The target is a disease resistance R13L4/SHOC-2-like LRR domain-containing protein from Bacteroidota.

Target sequence: MKILLLFLTLSFVLIAQEDHVYKDLSSALKNPQQVYHLKLRRKSLTQFPQELSYFPNLKVLDLSKNKITTIPDSLAFLSNLIKLNLSKNQIEFIPETVNQLTDLEELDLWDNFIEVLPRSLENLKNLNIIDIRGVALSYKKHTKYASMLKGVNVLMSPPCNCQER

Starting minibinder: MNVERLRDVARRFRDRHGAPADRTREGRRAYGLRLLAELERRGFDLSAAPAVFSLDDILDVLRGLADGRPVPDFDNEDEERRFFAQIR

Structure prediction before any mutation:
Amino acid sequence: MKILLLFLTLSFVLIAQEDHVYKDLSSALKNPQQVYHLKLRRKSLTQFPQELSYFPNLKVLDLSKNKITTIPDSLAFLSNLIKLNLSKNQIEFIPETVNQLTDLEELDLWDNFIEVLPRSLENLKNLNIIDIRGVALSYKKHTKYASMLKGVNVLMSPPCNCQER
Amino acid sequence: MNVERLRDVARRFRDRHGAPADRTREGRRAYGLRLLAELERRGFDLSAAPAVFSLDDILDVLRGLADGRPVPDFDNEDEERRFFAQIR
């Protein structure tokens, strides 16, 4: 009876800890192996925090509403990522190494400056949705990317007769 | 209530005018200002919102609604509630 109650209590604490959303690096760094959800919105970040390398079990990362310009190749260390929110940053380029995030299901790049999708995104077998709205793409690119990522909900702004880049 | 009407007007604006053709930050801001002006023409009063939120934050929310995103990215439900309380 007492041992079973202890197991049930420990299981509840462990489940709650996985659902816990860390909103700053200092609290997250106290138990880095127990960080599954990190939300660093509106922190005026200009780059990915180097401290992310301490969170190997990270499943959900939200860096939205920052000033990030570059997705680093080192992002591949976060191989357990399921959801990545980079919306409302200043990103122009998705590196080929994003294809190493094989568990990734959702990639939110809304309101960045993305105009090119790397072909390696085809290798993300679990990807359900990608949002690159914010820049109107040419009709040619719009058609290309819709067909490139079959089975993925590719959210793009309506195409325009704009000059291609 | 007001959120759904706001979303509907914003979505119709996007459908009528398309996405921002000017891809720069300035172009997106100008697009947001036109959307804000349209909402005010349609009877929405956002004049109290700048006392609580920056203009850029207001424009970001409006552009997100025009794109059909879920309730835009607020830090918490209290901030979301305060934003939409400023709209009549």

All structures here are computer models, and every effect on binding is predicted from them rather than measured.

The first mutant combines D15L and D75E. Binder D15, in helix 1, has no stable contact with the target, while the loop residue D75 forms a salt bridge with target R41. The pair is predicted to diminish binding greatly, and the starting design remains the working design. The complex cannot be placed reliably. A longer acid may fit R41 poorly, or leucine may disturb helix 1.

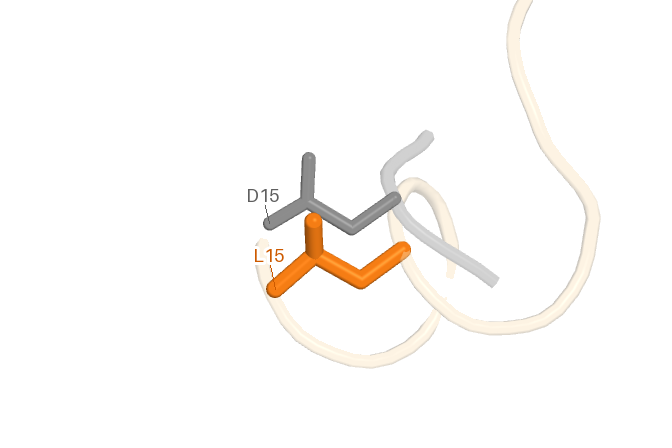
D15L laid onto the earlier pose, with the old side chain gray and the new one orange; target residues, blue in these close-ups, are too distant to appear. Each close-up shows one of several predicted models, with close polar atoms joined by dashes; the description keeps to bonds found in a majority of the models.

G64D replaces a helix 3 glycine that just grazes target W110. The modelled interaction gets much weaker, with no dependable binding geometry. Aspartate probably adds bulk and charge where the helix needs room beside the indole ring.

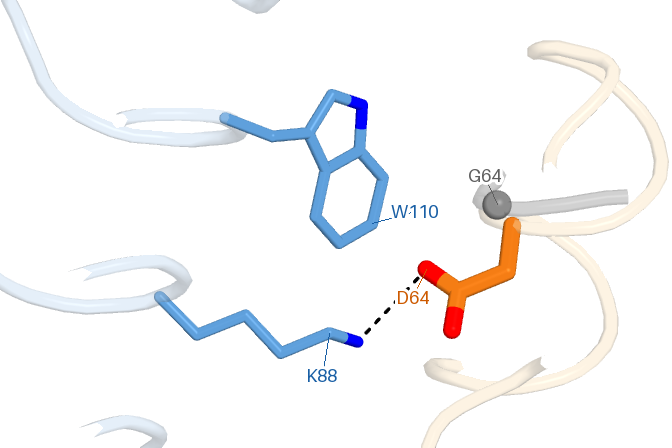
G64D with target K88 and W110.

The next mutant carries D57L, D67S and F74I. In binder helix 3, D57 pairs with target R42 and K65, while D67 hydrogen-bonds to target W110 and meets R133 through a backbone hydrogen bond and packing. Binder F74, in a loop, brushes target R41. The set is predicted to be strongly deleterious and leaves the docking uncertain. Removing two well-connected acids is a plausible cause, though their separate effects are unknown.

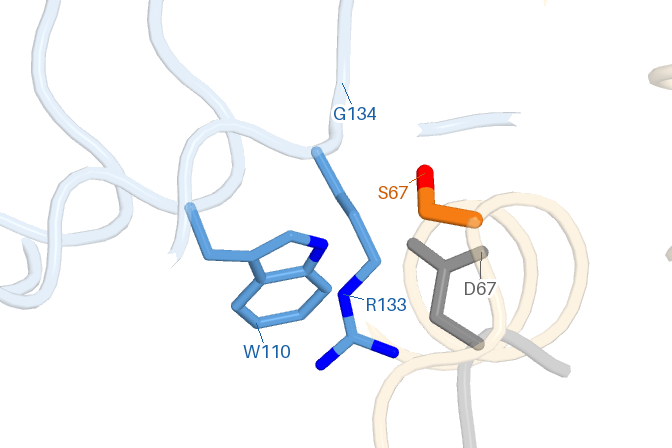
D67S with target W110, R133 and G134.

D22R, L33E and Q86R change a binder loop, helix 2 and helix 4, at positions with no lasting target contact. Together they are predicted to boost binding, and this mutant becomes the working design. The new side chains also stay clear of the target, but binder A19 now packs against target V135, and binder R23 against target R165. Binder R14 approaches the like-charged target R133, while binder R28 loses its packing with target F113 and its hydrogen bonds to the N112 and G134 backbone. The benefit seems indirect and cannot be assigned to one substitution.

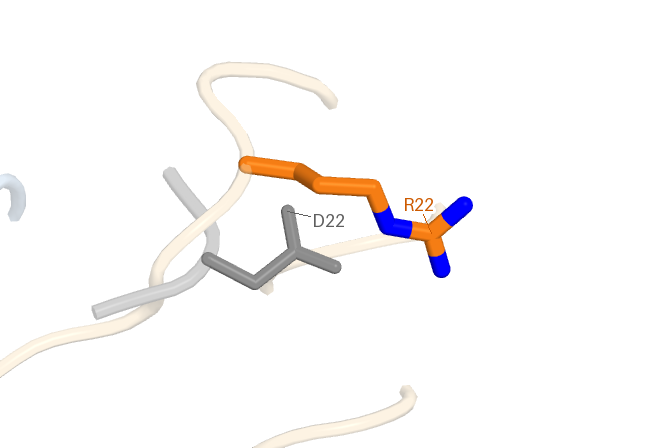
D22R, with no target residue near enough to draw.

R69G removes a binder loop arginine that bridges target D108 and D131 and lies against W110, close to the like-charged R133. Predicted binding falls sharply, and no trustworthy pose emerges. Glycine supplies neither a charge for the two acids nor a surface for the ring, and it may also loosen the loop.

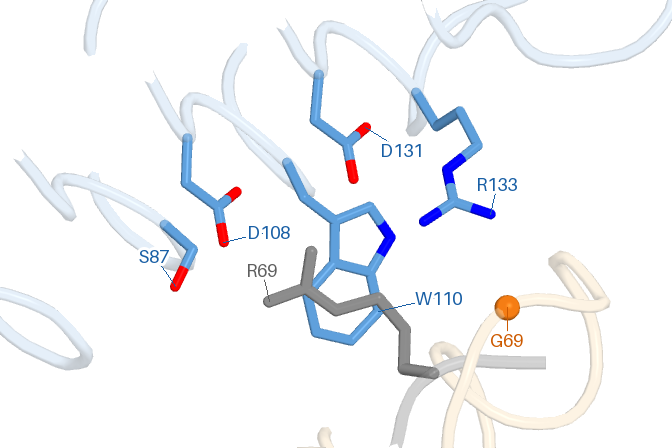
R69G with target D108, W110, D131 and R133.

R28L is paired with D75N. Binder R28, in helix 2, forms a salt bridge with target D111 and hydrogen-bonds to the backbone of N89 and D111; binder D75 now only skims target R41 and R42. The modelled interaction becomes far weaker, and the binder's position is unresolved. Leucine can make none of the arginine's polar bonds, which makes it the likelier cause, although D75N may contribute.

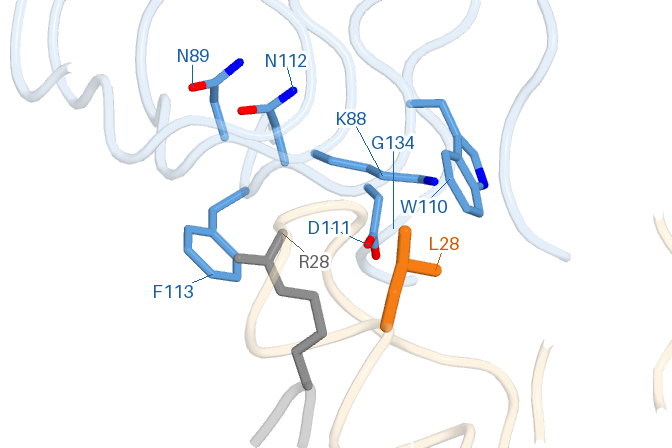
R28L laid onto the earlier pose, with target N89, D111, F113 and G134.

V61A and A66E in helix 3 come with G68D in the following loop. None of these binder positions is in regular contact with the target. The combination is predicted to be deleterious. The replacements make no contacts either, but binder A19 leaves target V135 and A136, while binder R28 regains target F113. New acids near binder D67 and R69 might perturb the end of the helix, though the contacts give no clear explanation.

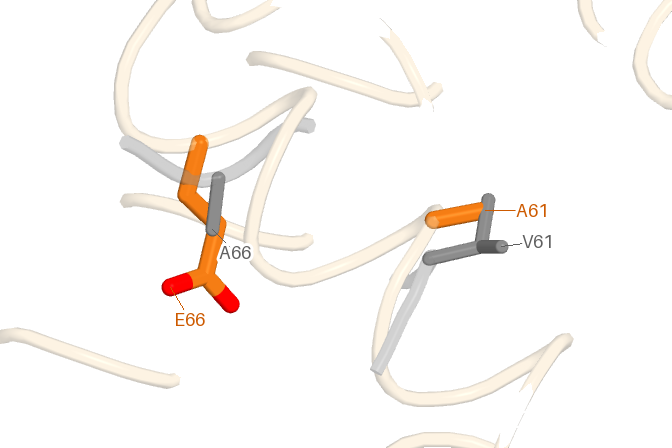
V61A and A66E, with no target residue close enough to show.

D60N and R69V alter two charged binder residues. D60, in helix 3, pairs with target K65 and packs against K88, near the acidic D111; R69 spans target D108 and D131. This mutant is predicted to diminish binding severely, and it docks without any certainty. Like glycine, valine cannot bridge the two acids. That loss could be enough, so the cost of D60N is unclear.

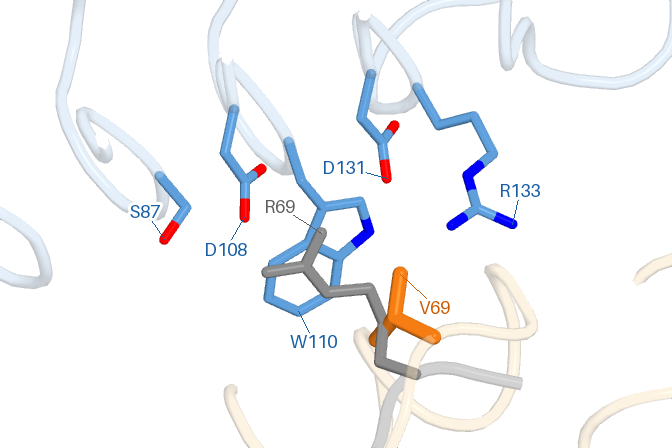
R69V laid onto the earlier pose, with target D108, W110, D131 and R133.

R12E, in helix 1, and A49L, in a loop, replace binder residues that do not engage the target. The modelled interaction gets stronger, and both join the working design. Neither new residue reaches the target, and the only added contact is binder R25 against target Q90. An effect on the binder's own fold or overall charge is possible, but the contacts say little about why.

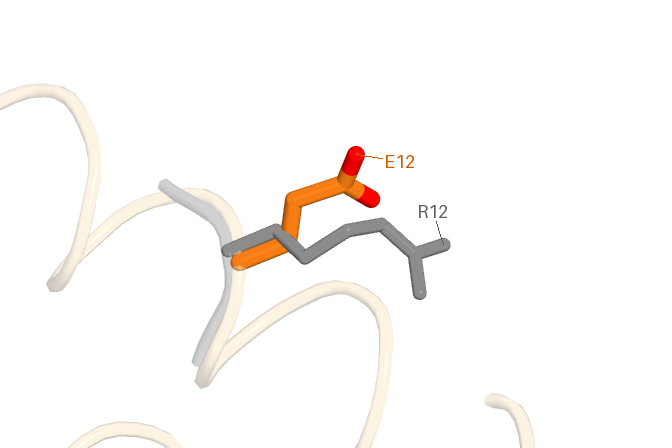
R12E, with no target residue within drawing range.

D57S changes only the helix 3 aspartate that pairs with target R42 and K65. It is predicted to be highly deleterious. Serine holds neither partner, and binder R25 slips off target Q90, although binder D67 gains packing against target W110. Since the earlier mutant containing D57L also fared badly, this basic patch appears to need a negative charge, for which a small polar group is no substitute.

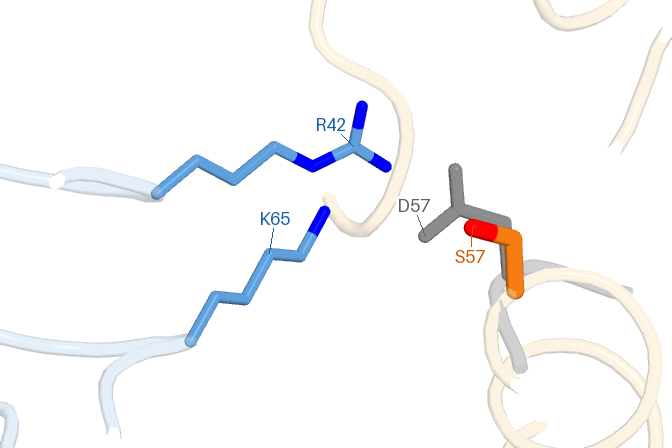
D57S with target R42 and K65.

R14I, D67R and P72Y are tested together. Binder R14, in helix 1, rests against target P158 near R133; binder D67 bonds to target W110 and R133; and the backbone of binder P72, in a loop, hydrogen-bonds to target R41. Predicted binding drops steeply, with no credible arrangement of the complex. Arginine at 67 would bring a positive charge up to target R133 and remove the acceptor for W110, but the other two substitutions could also matter.

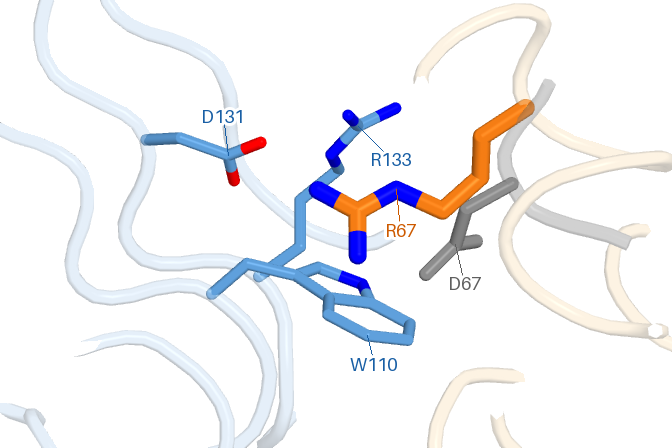
D67R laid onto the earlier pose, with target W110, D131 and R133.

A19E and D67E place glutamates at a binder loop alanine that packs against target V135 and A136, and at the aspartate that hydrogen-bonds to target W110. The modelled interaction is much weaker. Binder E19 keeps only A136, and binder E67 keeps its contacts with target R133 but loses the W110 bond. Binder D73 also loses its salt bridge to target R41, and binder R25 its contact with target Q90. Side-chain length may matter at 67 even when charge is preserved, though a charge beside the nonpolar V135 could be costly too.

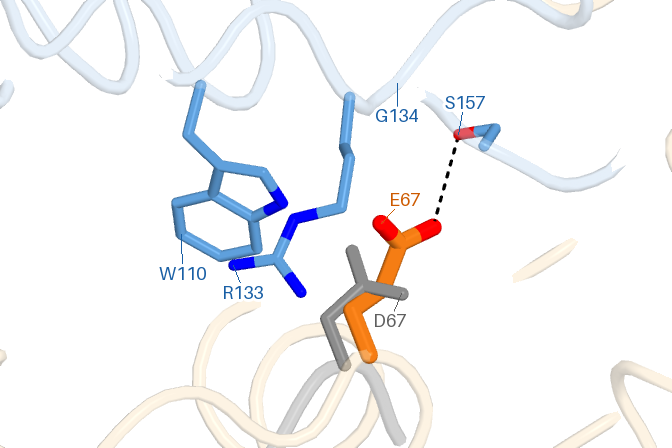
D67E with target W110, R133, G134 and S157.

D60N returns, this time with D73V. Binder D60 pairs with target K65, while the loop residue D73 forms salt bridges with target R41 and K88 and a backbone hydrogen bond to R41. The two are predicted to diminish binding heavily, and the model settles on no reliable pose. Neutralizing both acids probably leaves this basic surface short of partners, though neither substitution is tested alone.

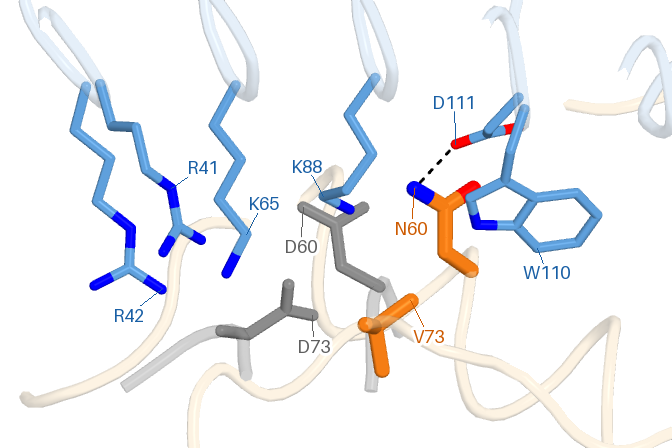
D60N and D73V with target R41, R42, K65 and K88.

P20D replaces a binder loop proline that lightly touches target G134. It is predicted to be beneficial and is carried into the working design. The aspartate itself only grazes target C162, but binder R22, introduced earlier, now forms a salt bridge with target D111, packs against G134 and hydrogen-bonds to its backbone. Binder A19 gives up target V135 and A136, and binder R14 moves away from target R133. The substitution probably reshapes the loop so that R22 can reach the target.

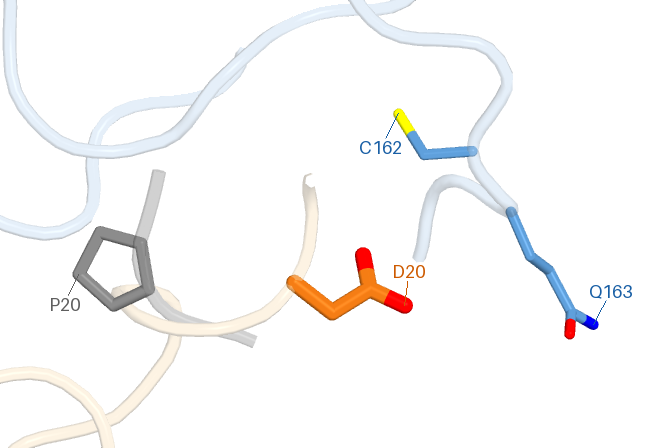
P20D with target C162 and Q163, the old binder laid onto the new pose.

V61A is now tested alone, at a helix 3 position without a steady target contact. It is predicted to be neutral, and the working design keeps valine. Alanine makes no contact either, and the hydrogen bond from binder R22 to target G134 disappears at little apparent cost. This points toward A66E or G68D in the earlier triple mutant, although the background has since changed.

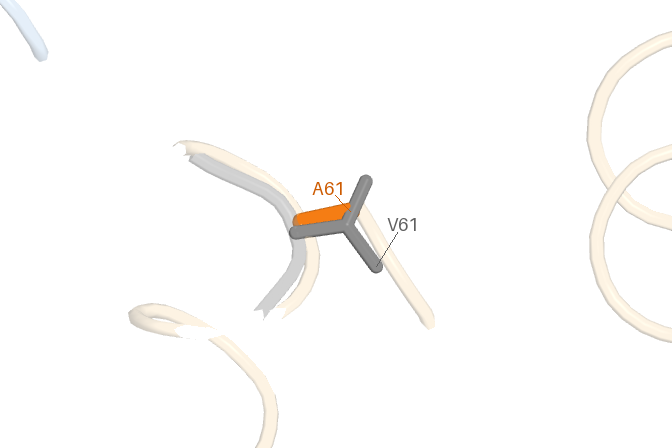
V61A, with no target residue near enough to appear.

V71S changes a valine that makes no sustained target contact, in the binder loop between R69 and D73. The modelled interaction gets weaker. Serine also stays off the target. Binder D67 gains a salt bridge and packing with target R133, but binder D73 loses its salt bridge to target R41, and binder R22 and R23 lose their hydrogen bond to target G134 and packing against R165, respectively. Valine may help support the loop from within the binder.

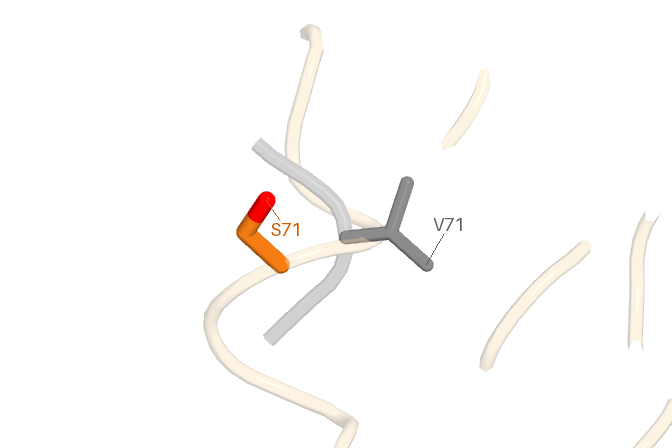
V71S, with no target residue close enough to draw.

D20A is combined with R63Q. Binder D20 skims target C162, and binder R63, in helix 3, packs and forms a salt bridge with target D111. The pair is predicted to diminish binding. Binder A20 has no stable contact, and binder Q63 hydrogen-bonds to target K88 instead of pairing with D111. Binder D57 loses target K65, while binder A19 recovers target A136. A neutral hydrogen bond may be poor compensation for the lost salt bridges, but D20A could share the responsibility.

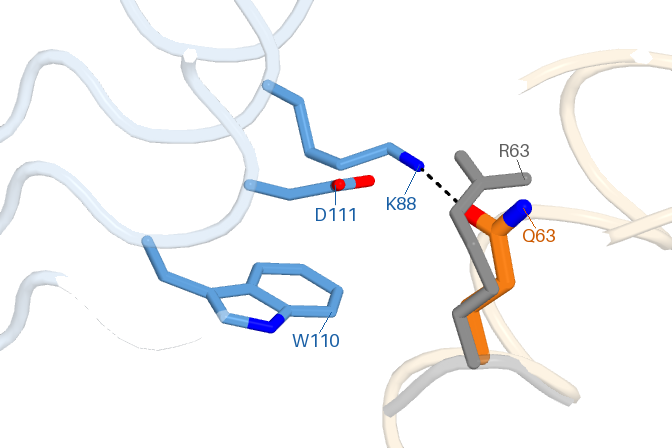
R63Q with target K88, W110 and D111.

Another mutant combines D15S, D67L and R69E. Binder D15 just reaches target P158, binder D67 hydrogen-bonds to target W110 and R133, and binder R69 pairs with target D108 and D131. The set is predicted to be severely deleterious, and the binding mode becomes uncertain. Glutamate at 69 would face two like charges, and leucine at 67 cannot accept a hydrogen bond from W110. Either could account for the result.

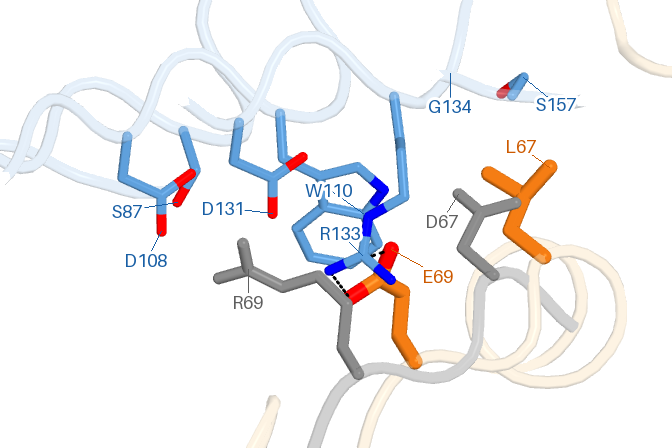
R69E and D67L with target D108, W110, D131 and R133.

The best design overall is the working design reached with P20D, which also carries R12E, D22R, L33E, A49L and Q86R. It has a confidently modelled interface and is predicted to bind far better than the starting design.

Final sequence: MNVERLRDVAREFRDRHGADARRTREGRRAYGERLLAELERRGFDLSALPAVFSLDDILDVLRGLADGRPVPDFDNEDEERRFFARIR

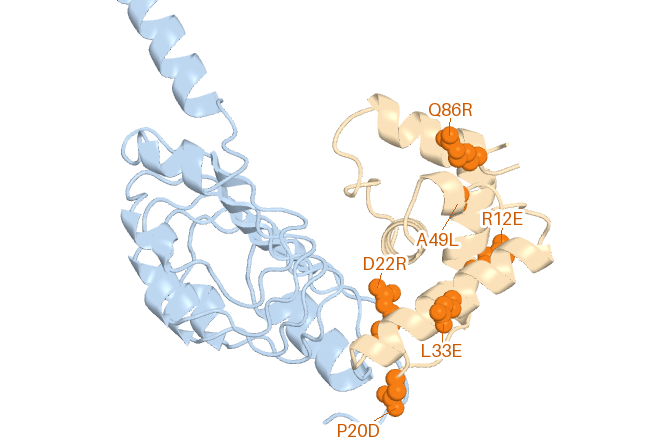
The final complex, with the target pale blue, the binder pale orange and the side chains that differ from the start as orange spheres.

The predictions favor a binder that matches this target's charged patches. The clearest needs, each supported by a single substitution, are arginine at binder 69 for target D108, D131 and W110, aspartate at binder 57 for target R42 and K65, and glycine at binder 64 beside W110. Combined mutants also support keeping aspartate at 67 for W110 and R133, acids at 60, 73 and 75 facing target K65, K88 and R41, and arginines at 28 and 63 around target D111, which binder R22 joins once D20 is present.

The models disfavor neutralizing or reversing these charges, crowding position 64, or trading the nonpolar binder V71 for serine. Even aspartate-to-glutamate changes deserve caution. The predicted gains all come from positions with little or no direct contact, which suggests preserving the charged center of the interface and varying the surrounding loops and helices.